Interviewer: The starting design is a nanobody against a helix-turn-helix protein from Collimonas, with residues numbered sequentially along each chain rather than by an antibody scheme.

Target: MKNTDDFEKYTENANKLLDAVMARLDLKSDAALSRCLAVTPPVISKIRHGRTEIGAAMLISLHEASDLSIAELKIFLKSDGVSRMCDS

Starting nanobody: QVQLVESGGGLVQPGGSLRLSCAASGFPVSEAVMNWYRQVPGQGLEWVTSIFSTGLAVYADSVKGRFTVSRDNPKSTVSLQMNSLKPEDTGVYYCMAVPLDNPDEEHWGQGTQVTVSS

The predicted pose of the binder on its target:
């Protein structure tokens, strides 16, 4: 179980990823995004509010919709915004 | 021998613009997620933007709309165009690469200083 700070950073990354994909695909709402990714609107809402992670099926849908590789998606979602090199 | 070298930093007045460049060697930038981070005085290291191999870019809220990241795969470079600069953008800007085939590796440059002051 990740601690609260790690999941908050994951949620920030997920929101930024979803917004970037929406902008690239010209999707104007989370409802449009949910149809594009073949998930329900509550799934998008849970991800945006830090209730759940983006699951494997949704990663595949993001890959298919955006041409981003699964490896790249995982790399971005796992980034914590602060390098461990700088922690004292 | 992976190497990242940032350049283009300098002193600029608020409202000004700078363009940073990150030159990569020892790996193809097309096979990495490329990132910009900054060390702001009095704060820790802050993520600024990431650019995927496809060219899709993601930005921190504090810079969205003012900064544009781009990549030039044949030249093995990533650039950061910074417009409408503010004093709070002052810091050392680092380029960082995460290879797709070894995502536990982070390759960092030495950084370039950006100072926004009147």
């Amino acid at each position: 179980m990740k601690n609260t700070d790690d999941f908050e950073k994951y949620t920030e990354n997920a929101n930024k990823l979803l917004d970037a994909v929406m902008a690239r695909l010209d999707l104007k709402s989370d409802a449009a995004l949910s149809r594009c990714l073949a998930v329900t609107p509550p799934v998008i809402s849970k991800i945006r509010h830090g209730r759940t992670e983006i699951g494997a099926a949704m990663l595949i849908s993001l890959h298919e919709a955006s041409d981003l590789s699964i490896a790249e998606l995982k790399i971005f979602l796992k980034s914590d915004g602060v390098s461990r090199m700088c922690d004292s | 021998q992976v190497q990242l070298v940032e350049s283009g930093g300098g002193l600029v007045q608020p409202g000004g613009s700078l363009r940073l460049s990150c030159a990569a060697s020892g790996f193809p930038v097309s096979e990495a997620v490329m990132n910009w981070y900054r060390q702001v005085p009095g704060q820790g290291l802050e993520w600024v933007t990431s650019i995927f191999s496809t060219g899709l870019a993601v930005y921190a809220d504090s810079v969205k709309g003012r900064f544009t990241v781009s990549r030039d795969n044949p030249k093995s470079t990533v650039s950061l165009q910074m417009n409408s600069l503010k004093p709070e953008d002052t810091g050392v800007y680092y380029c960082m690469a995460v290879p797709l085939d070894n995502p536990d590796e982070e390759h960092w440059g030495q950084g370039t200083q950006v100072t926004v002051s009147s």

How does it sit?

Designer: It lies across a largely hydrophobic, helical patch. In its CDR2 loop, Phe52, Leu56 and Val58 together cover the target's Lys16, Ala20, Arg24, Leu68, Glu72 and Phe76, while Ser53 and Thr54 hydrogen-bond to the target's Glu72 and Arg24, respectively. CDR1 and CDR3 meet the target's Glu72 and Ile75, and the framework reaches its Lys16, Phe76, Gly81 and Met85. All structures and binding outcomes here are predictions, with no affinity measurements behind them.

Interviewer: The first step mutates the binder's Leu100 to Val, in CDR3. What happens?

Designer: Predicted affinity increases, and this becomes the current lead. Leucine touches the target's Glu72, whereas valine also meets Ala71, so the shorter side chain may fit this helix more snugly. Elsewhere, the binder's Phe52 gains the target's Leu17 and Leu73, while Thr54 loses Asp67.

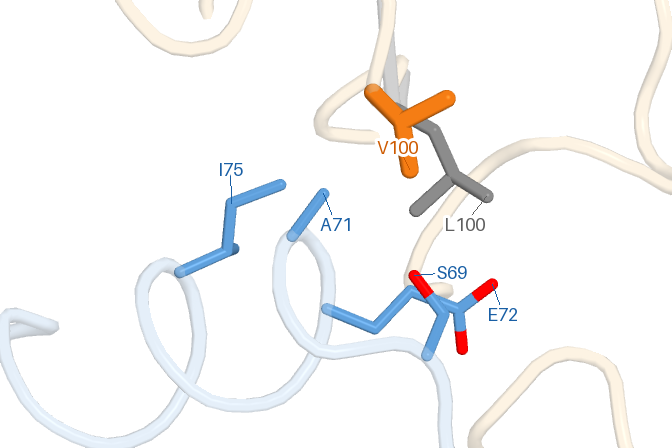
Leu100 to Val near target Ala71 and Glu72, with the old side chain gray, the new one orange and target residues blue. Each close-up shows one of several predicted models, with close polar atoms joined by dashes; the text goes by what most predictions agree on, which may be fewer bonds.

Interviewer: What about Val58 to Phe, in CDR2?

Designer: It is predicted to bind far worse. In the current lead, valine nestles against the target's Lys16, Ala20 and Phe76. With phenylalanine, no reliable binding position emerges, perhaps because the ring is too bulky for that space.

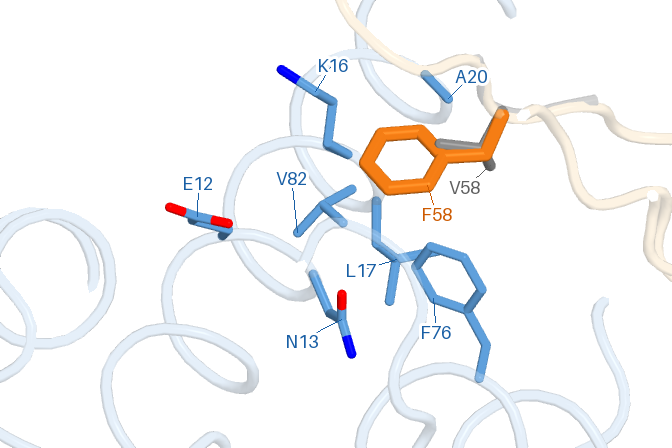
Val58 to Phe, laid onto the earlier pose, near target Lys16, Ala20 and Phe76.

Interviewer: And Phe52 to Ile, in the same loop?

Designer: Predicted binding is sharply reduced. The ring lies among the target's Leu17, Leu68, Glu72, Leu73 and Phe76, and the isoleucine variant has no dependable placement. Being hydrophobic is apparently not enough; the ring's size and flatness probably matter.

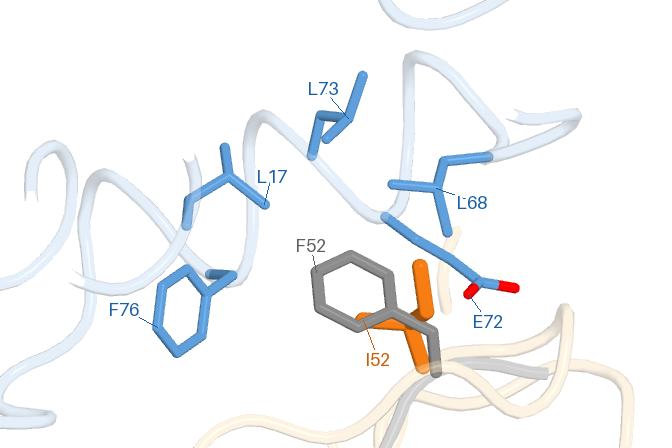
Phe52 to Ile, laid onto the earlier pose, among target Leu17, Leu68, Leu73 and Phe76.

Interviewer: How does Glu105 to Val fare, in CDR3?

Designer: Predicted binding is essentially unchanged, so the current lead keeps glutamate. Neither side chain stays in contact with the target, which probably explains why removing the charge matters so little.

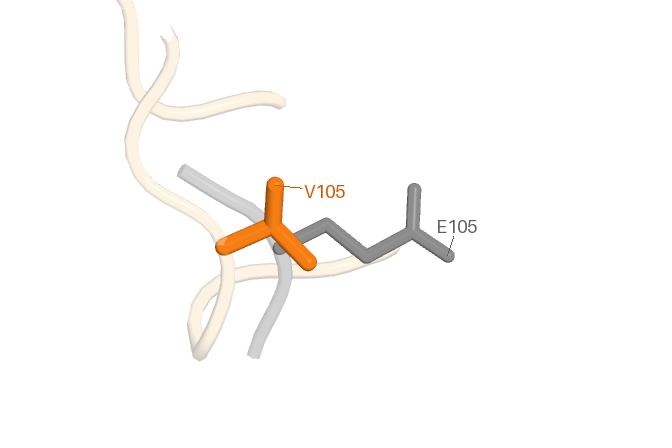
Glu105 to Val, with no target residue close enough to draw.

Interviewer: What does Phe52 to Arg do?

Designer: It scores far below the current lead. The nanobody adopts a different pose, with arginine against the target's Phe7 and Tyr10 and in a salt bridge with Glu53. A charge is likely unwelcome in the greasy site the ring occupies.

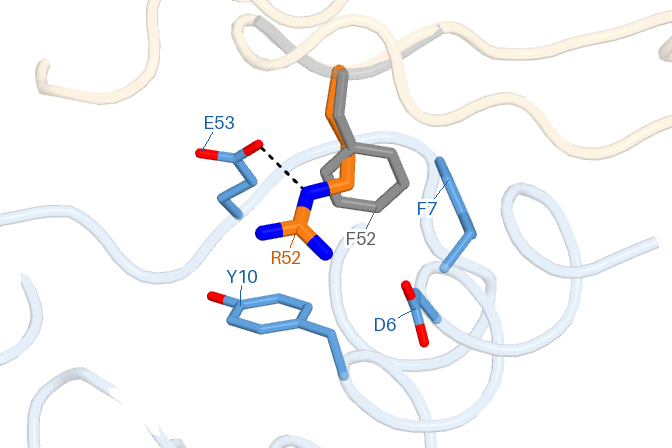
Phe52 to Arg, with the old binder laid onto the new pose, near target Phe7, Tyr10 and Glu53.

Interviewer: And Phe52 to His?

Designer: Predicted affinity decreases greatly. This pose also shifts, putting histidine against the target's Phe7, Tyr10 and Glu53, with a hydrogen bond to the Gly50 backbone. A smaller, polar ring seems a poor substitute among the original site's leucines, and Phe52 stays.

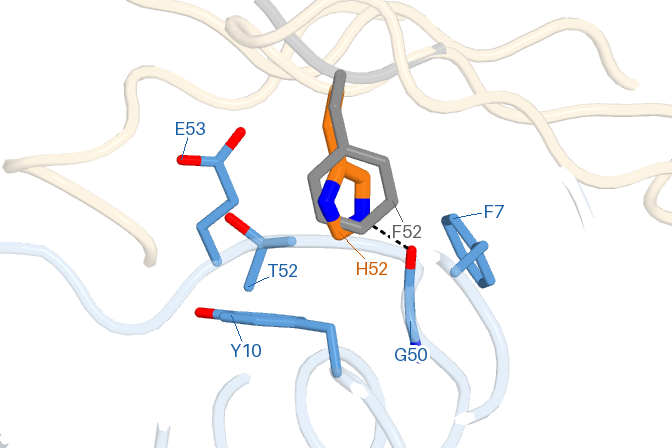
Phe52 to His, with the old binder laid onto the new pose, near target Phe7, Tyr10, Gly50 and Glu53.

Interviewer: The next step is Leu56 to Phe, in CDR2. What is the result?

Designer: Predicted binding is improved, making this the current lead. Phenylalanine keeps leucine's contacts with the target's Ala20, Arg24 and Leu68 and adds Val21. The broader side chain plausibly covers this patch more fully, although the binder's Phe52 loses the target's Leu17 and Thr54 loses Leu68.

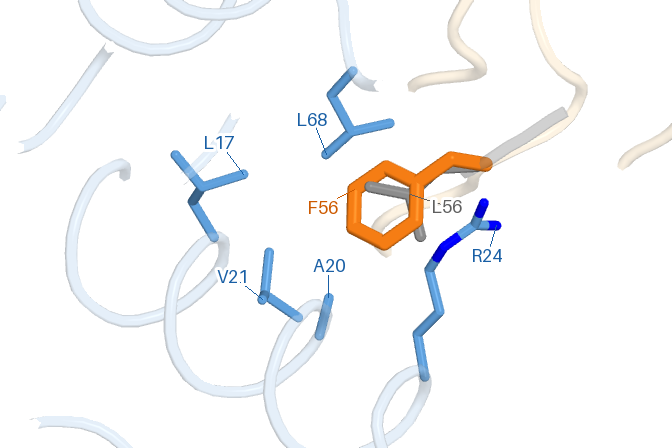
Leu56 to Phe beside target Ala20, Val21, Arg24 and Leu68.

Interviewer: From there, Phe56 to Met?

Designer: That is predicted to bind worse. Methionine reaches the same target residues, and the binder's Thr54 even regains Leu68, so the contacts alone don't explain it. A flexible chain may pay more to settle than a rigid ring does.

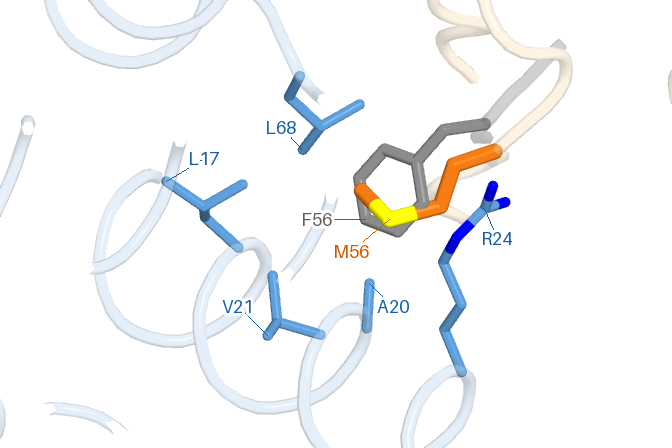
Phe56 to Met beside target Ala20, Val21, Arg24 and Leu68.

Interviewer: What follows from Val58 to Ala?

Designer: A large decrease in predicted affinity. Alanine still touches the target's Phe76 but no longer reaches Lys16 or Ala20, probably leaving a gap that valine fills.

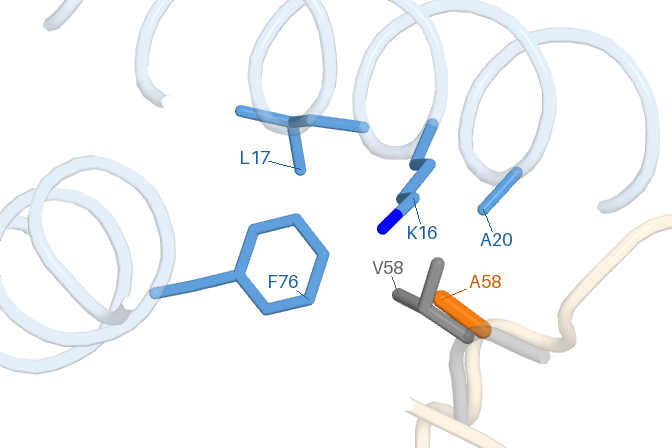
Val58 to Ala near target Lys16, Ala20 and Phe76.

Interviewer: How about Pro103 to Gly, in CDR3?

Designer: It scores level with the current lead, which keeps proline. Proline rests on the target's Ile75, while glycine only grazes it. Neither that contact nor proline's stiffness appears essential.

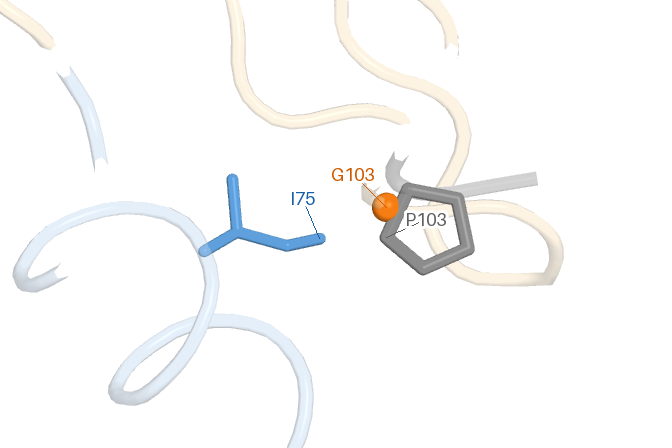
Pro103 to Gly beside target Ile75.

Interviewer: And Phe56 to Tyr?

Designer: Predicted binding is greatly reduced, and the variant has no trustworthy pose. Tyrosine adds only a hydroxyl to the ring that covers the target's Ala20, Val21, Arg24 and Leu68. That group may lack room or a hydrogen-bond partner there.

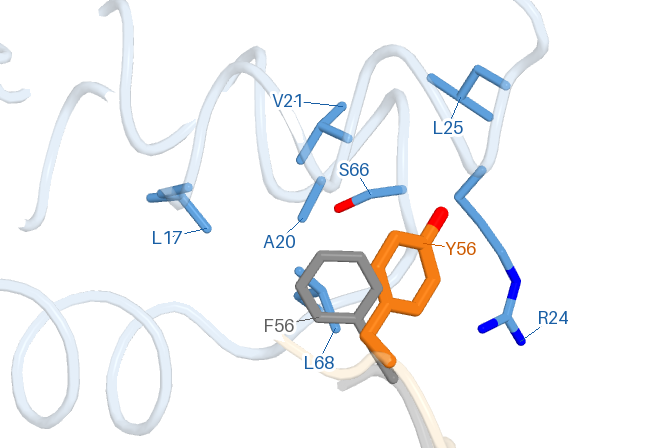
Phe56 to Tyr near target Ala20, Val21, Arg24, Leu25 and Leu68.

Interviewer: What comes of Glu106 to Tyr, in CDR3?

Designer: The design is predicted to bind better, and Tyr106 joins the current lead. Glutamate merely brushes the target's Gly81. Tyrosine lies against Gly81 and Arg84 and hydrogen-bonds to the Asp80 backbone, while the binder's Asp104 gains a backbone hydrogen bond with Arg84. A ring with a polar tip seems suited to this loop region, offering both a flat surface and a bonding group.

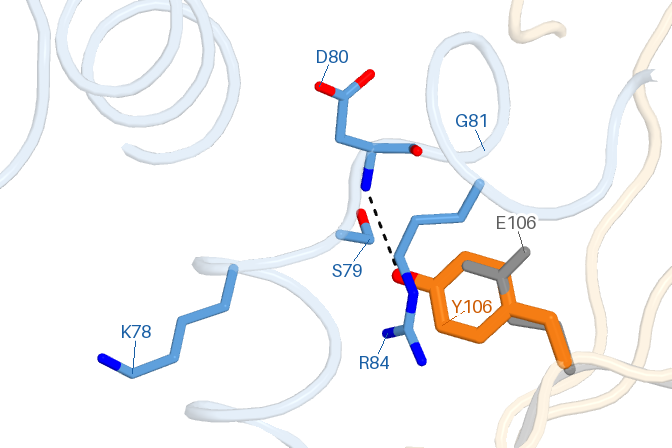
Glu106 to Tyr beside target Asp80, Gly81 and Arg84.

Interviewer: What about Val58 to Ile?

Designer: Predicted affinity holds about steady, so valine stays. Isoleucine keeps the target's Lys16, Ala20 and Phe76 and also reaches Leu17. There seems to be room for one more carbon, though the added contact brings no clear benefit.

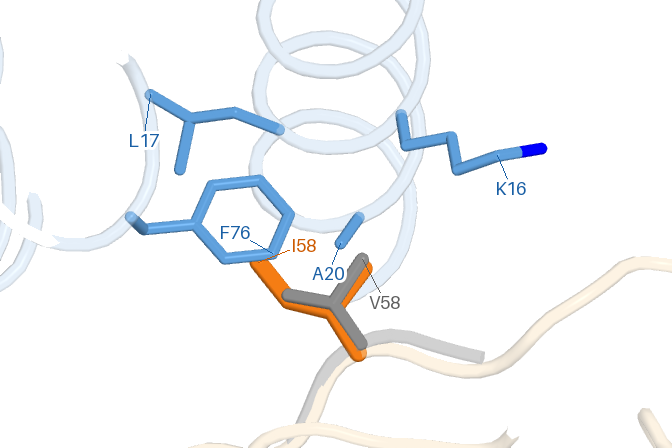
Val58 to Ile near target Lys16, Leu17, Ala20 and Phe76.

Interviewer: And Val98 to His, in CDR3?

Designer: This scores below the current lead. Both residues touch the target's Ile75, but the binder's Tyr106 loses its Asp80 hydrogen bond and its Gly81 contact. The larger, more polar histidine may disturb how the loop presents that tyrosine.

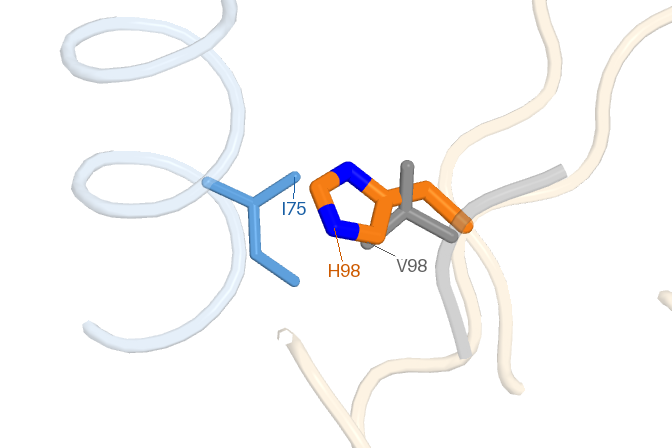
Val98 to His beside target Ile75.

Interviewer: How does Val33 to Pro do, in CDR1?

Designer: Predicted binding is much the same, and the mutation is not carried forward. Proline, similarly compact and nonpolar, keeps valine's contacts with the target's Glu72 and Ile75. The binder's Val100 trades Glu72 for Ile75, with no evident cost.

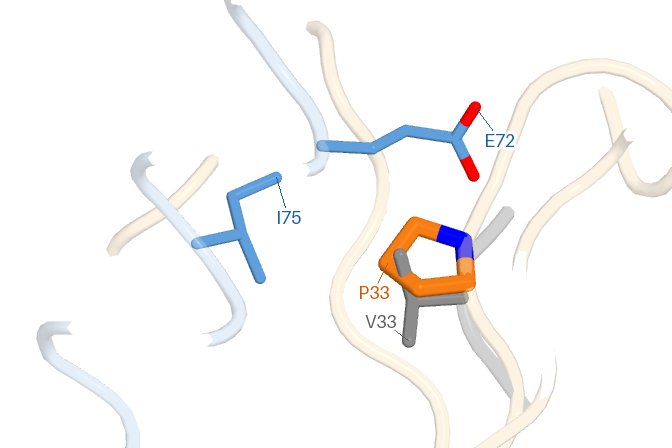
Val33 to Pro beside target Glu72 and Ile75.

Interviewer: What happens with Phe56 to Val?

Designer: Predicted affinity decreases steeply. Valine retains the target's Arg24 and Leu68 but appears too short for Ala20 and Val21. The binder's Asp104 and Tyr106 also lose their hydrogen bonds to the target. Its Phe52 and Thr54 regain the target's Leu17 and Leu68, apparently without compensating.

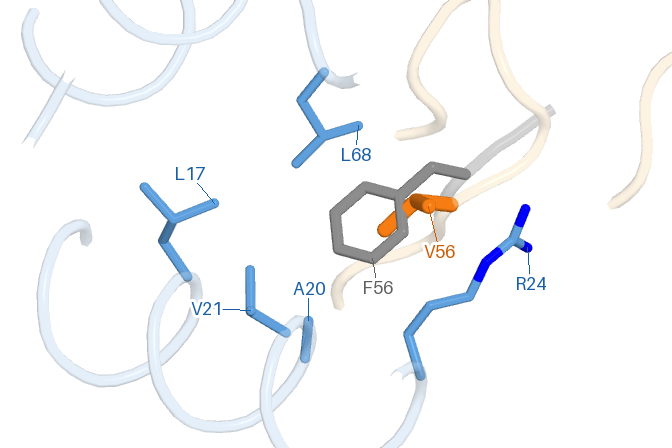
Phe56 to Val near target Ala20, Val21, Arg24 and Leu68.

Interviewer: And Phe56 to Leu, restoring the starting residue with Tyr106 now present?

Designer: Predicted binding is reduced. Leucine misses the target's Val21, the binder's Val58 loses Ala20, and the same CDR3 hydrogen bonds disappear, although Phe52 and Thr54 again recover their contacts. The ring may help seat the whole nanobody as well as cover its own patch.

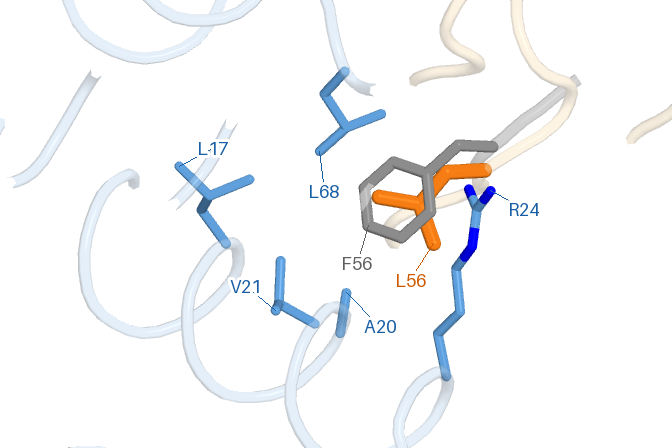
Phe56 to Leu near target Ala20, Val21, Arg24 and Leu68.

Interviewer: What about Phe56 to Ser?

Designer: It scores far below the current lead, so Phe56 remains. Serine hydrogen-bonds to the target's Arg24 and Asp67 but gives up the ring's packing. Polar bonds, which compete with water, seem unable to replace that hydrophobic cover.

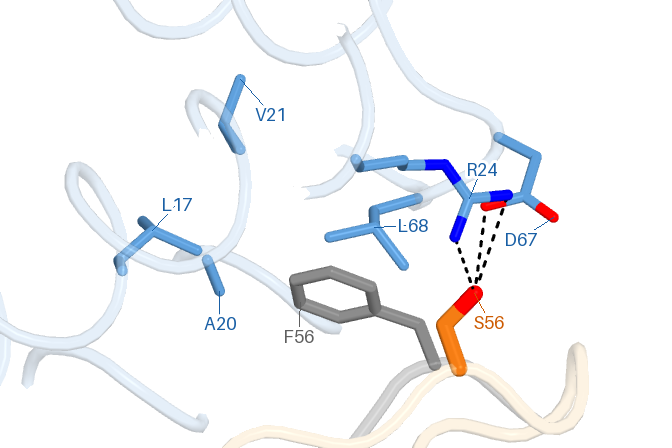
Phe56 to Ser near target Val21, Arg24, Asp67 and Leu68.

Interviewer: And Ser53 to Gly, in CDR2?

Designer: Predicted binding is practically unchanged, and serine is kept. The side-chain hydrogen bond to the target's Glu72 goes, as does the binder's Val100 contact with that residue, but the backbone hydrogen bond survives. The hydroxyl therefore looks dispensable.

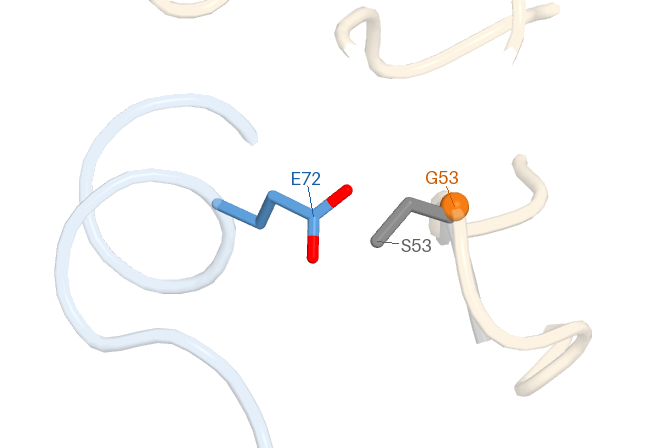
Ser53 to Gly beside target Glu72.

Interviewer: Which design comes out best overall?

Designer: The one combining Leu100 to Val, Leu56 to Phe and Glu106 to Tyr. It is predicted to bind far better than the start, with a confidently modelled interface. Its framework contributes too: Tyr37 hydrogen-bonds to the target's Gly81 backbone, Leu45 meets Val82, and Asp61 forms a salt bridge with Lys16.

Final nanobody: QVQLVESGGGLVQPGGSLRLSCAASGFPVSEAVMNWYRQVPGQGLEWVTSIFSTGFAVYADSVKGRFTVSRDNPKSTVSLQMNSLKPEDTGVYYCMAVPVDNPDEYHWGQGTQVTVSS

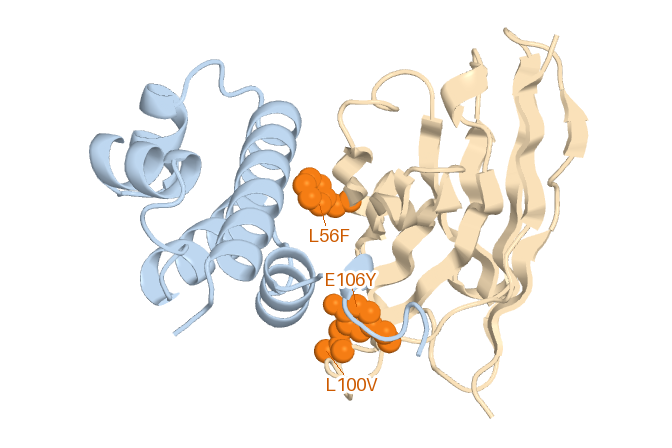
The whole final complex, with the target pale blue, the binder pale orange and side chains that differ from the start as orange spheres.

Interviewer: So what does this target want from a binder?

Designer: The predictions favor closely fitted hydrophobic side chains in CDR2. That means phenylalanine at binder position 52, against the target's Leu68, Leu73 and Phe76, and another at 56, covering Ala20, Val21, Arg24 and Leu68. Position 58 suits valine or isoleucine, against the target's Lys16, Ala20 and Phe76. In CDR3, they favor compact valines at 98 and 100, along the target's Glu72 and Ile75 helix, and tyrosine at 106, reaching its Asp80, Gly81 and Arg84. Binder positions 33, 53, 103 and 105 each tolerate the substitution tried.

The predictions argue against charged, polar or smaller replacements for either phenylalanine, even tyrosine at 56, and against alanine or phenylalanine at 58 and histidine at 98. They favor new hydrogen bonds that accompany good packing, as at 106, over those that replace it.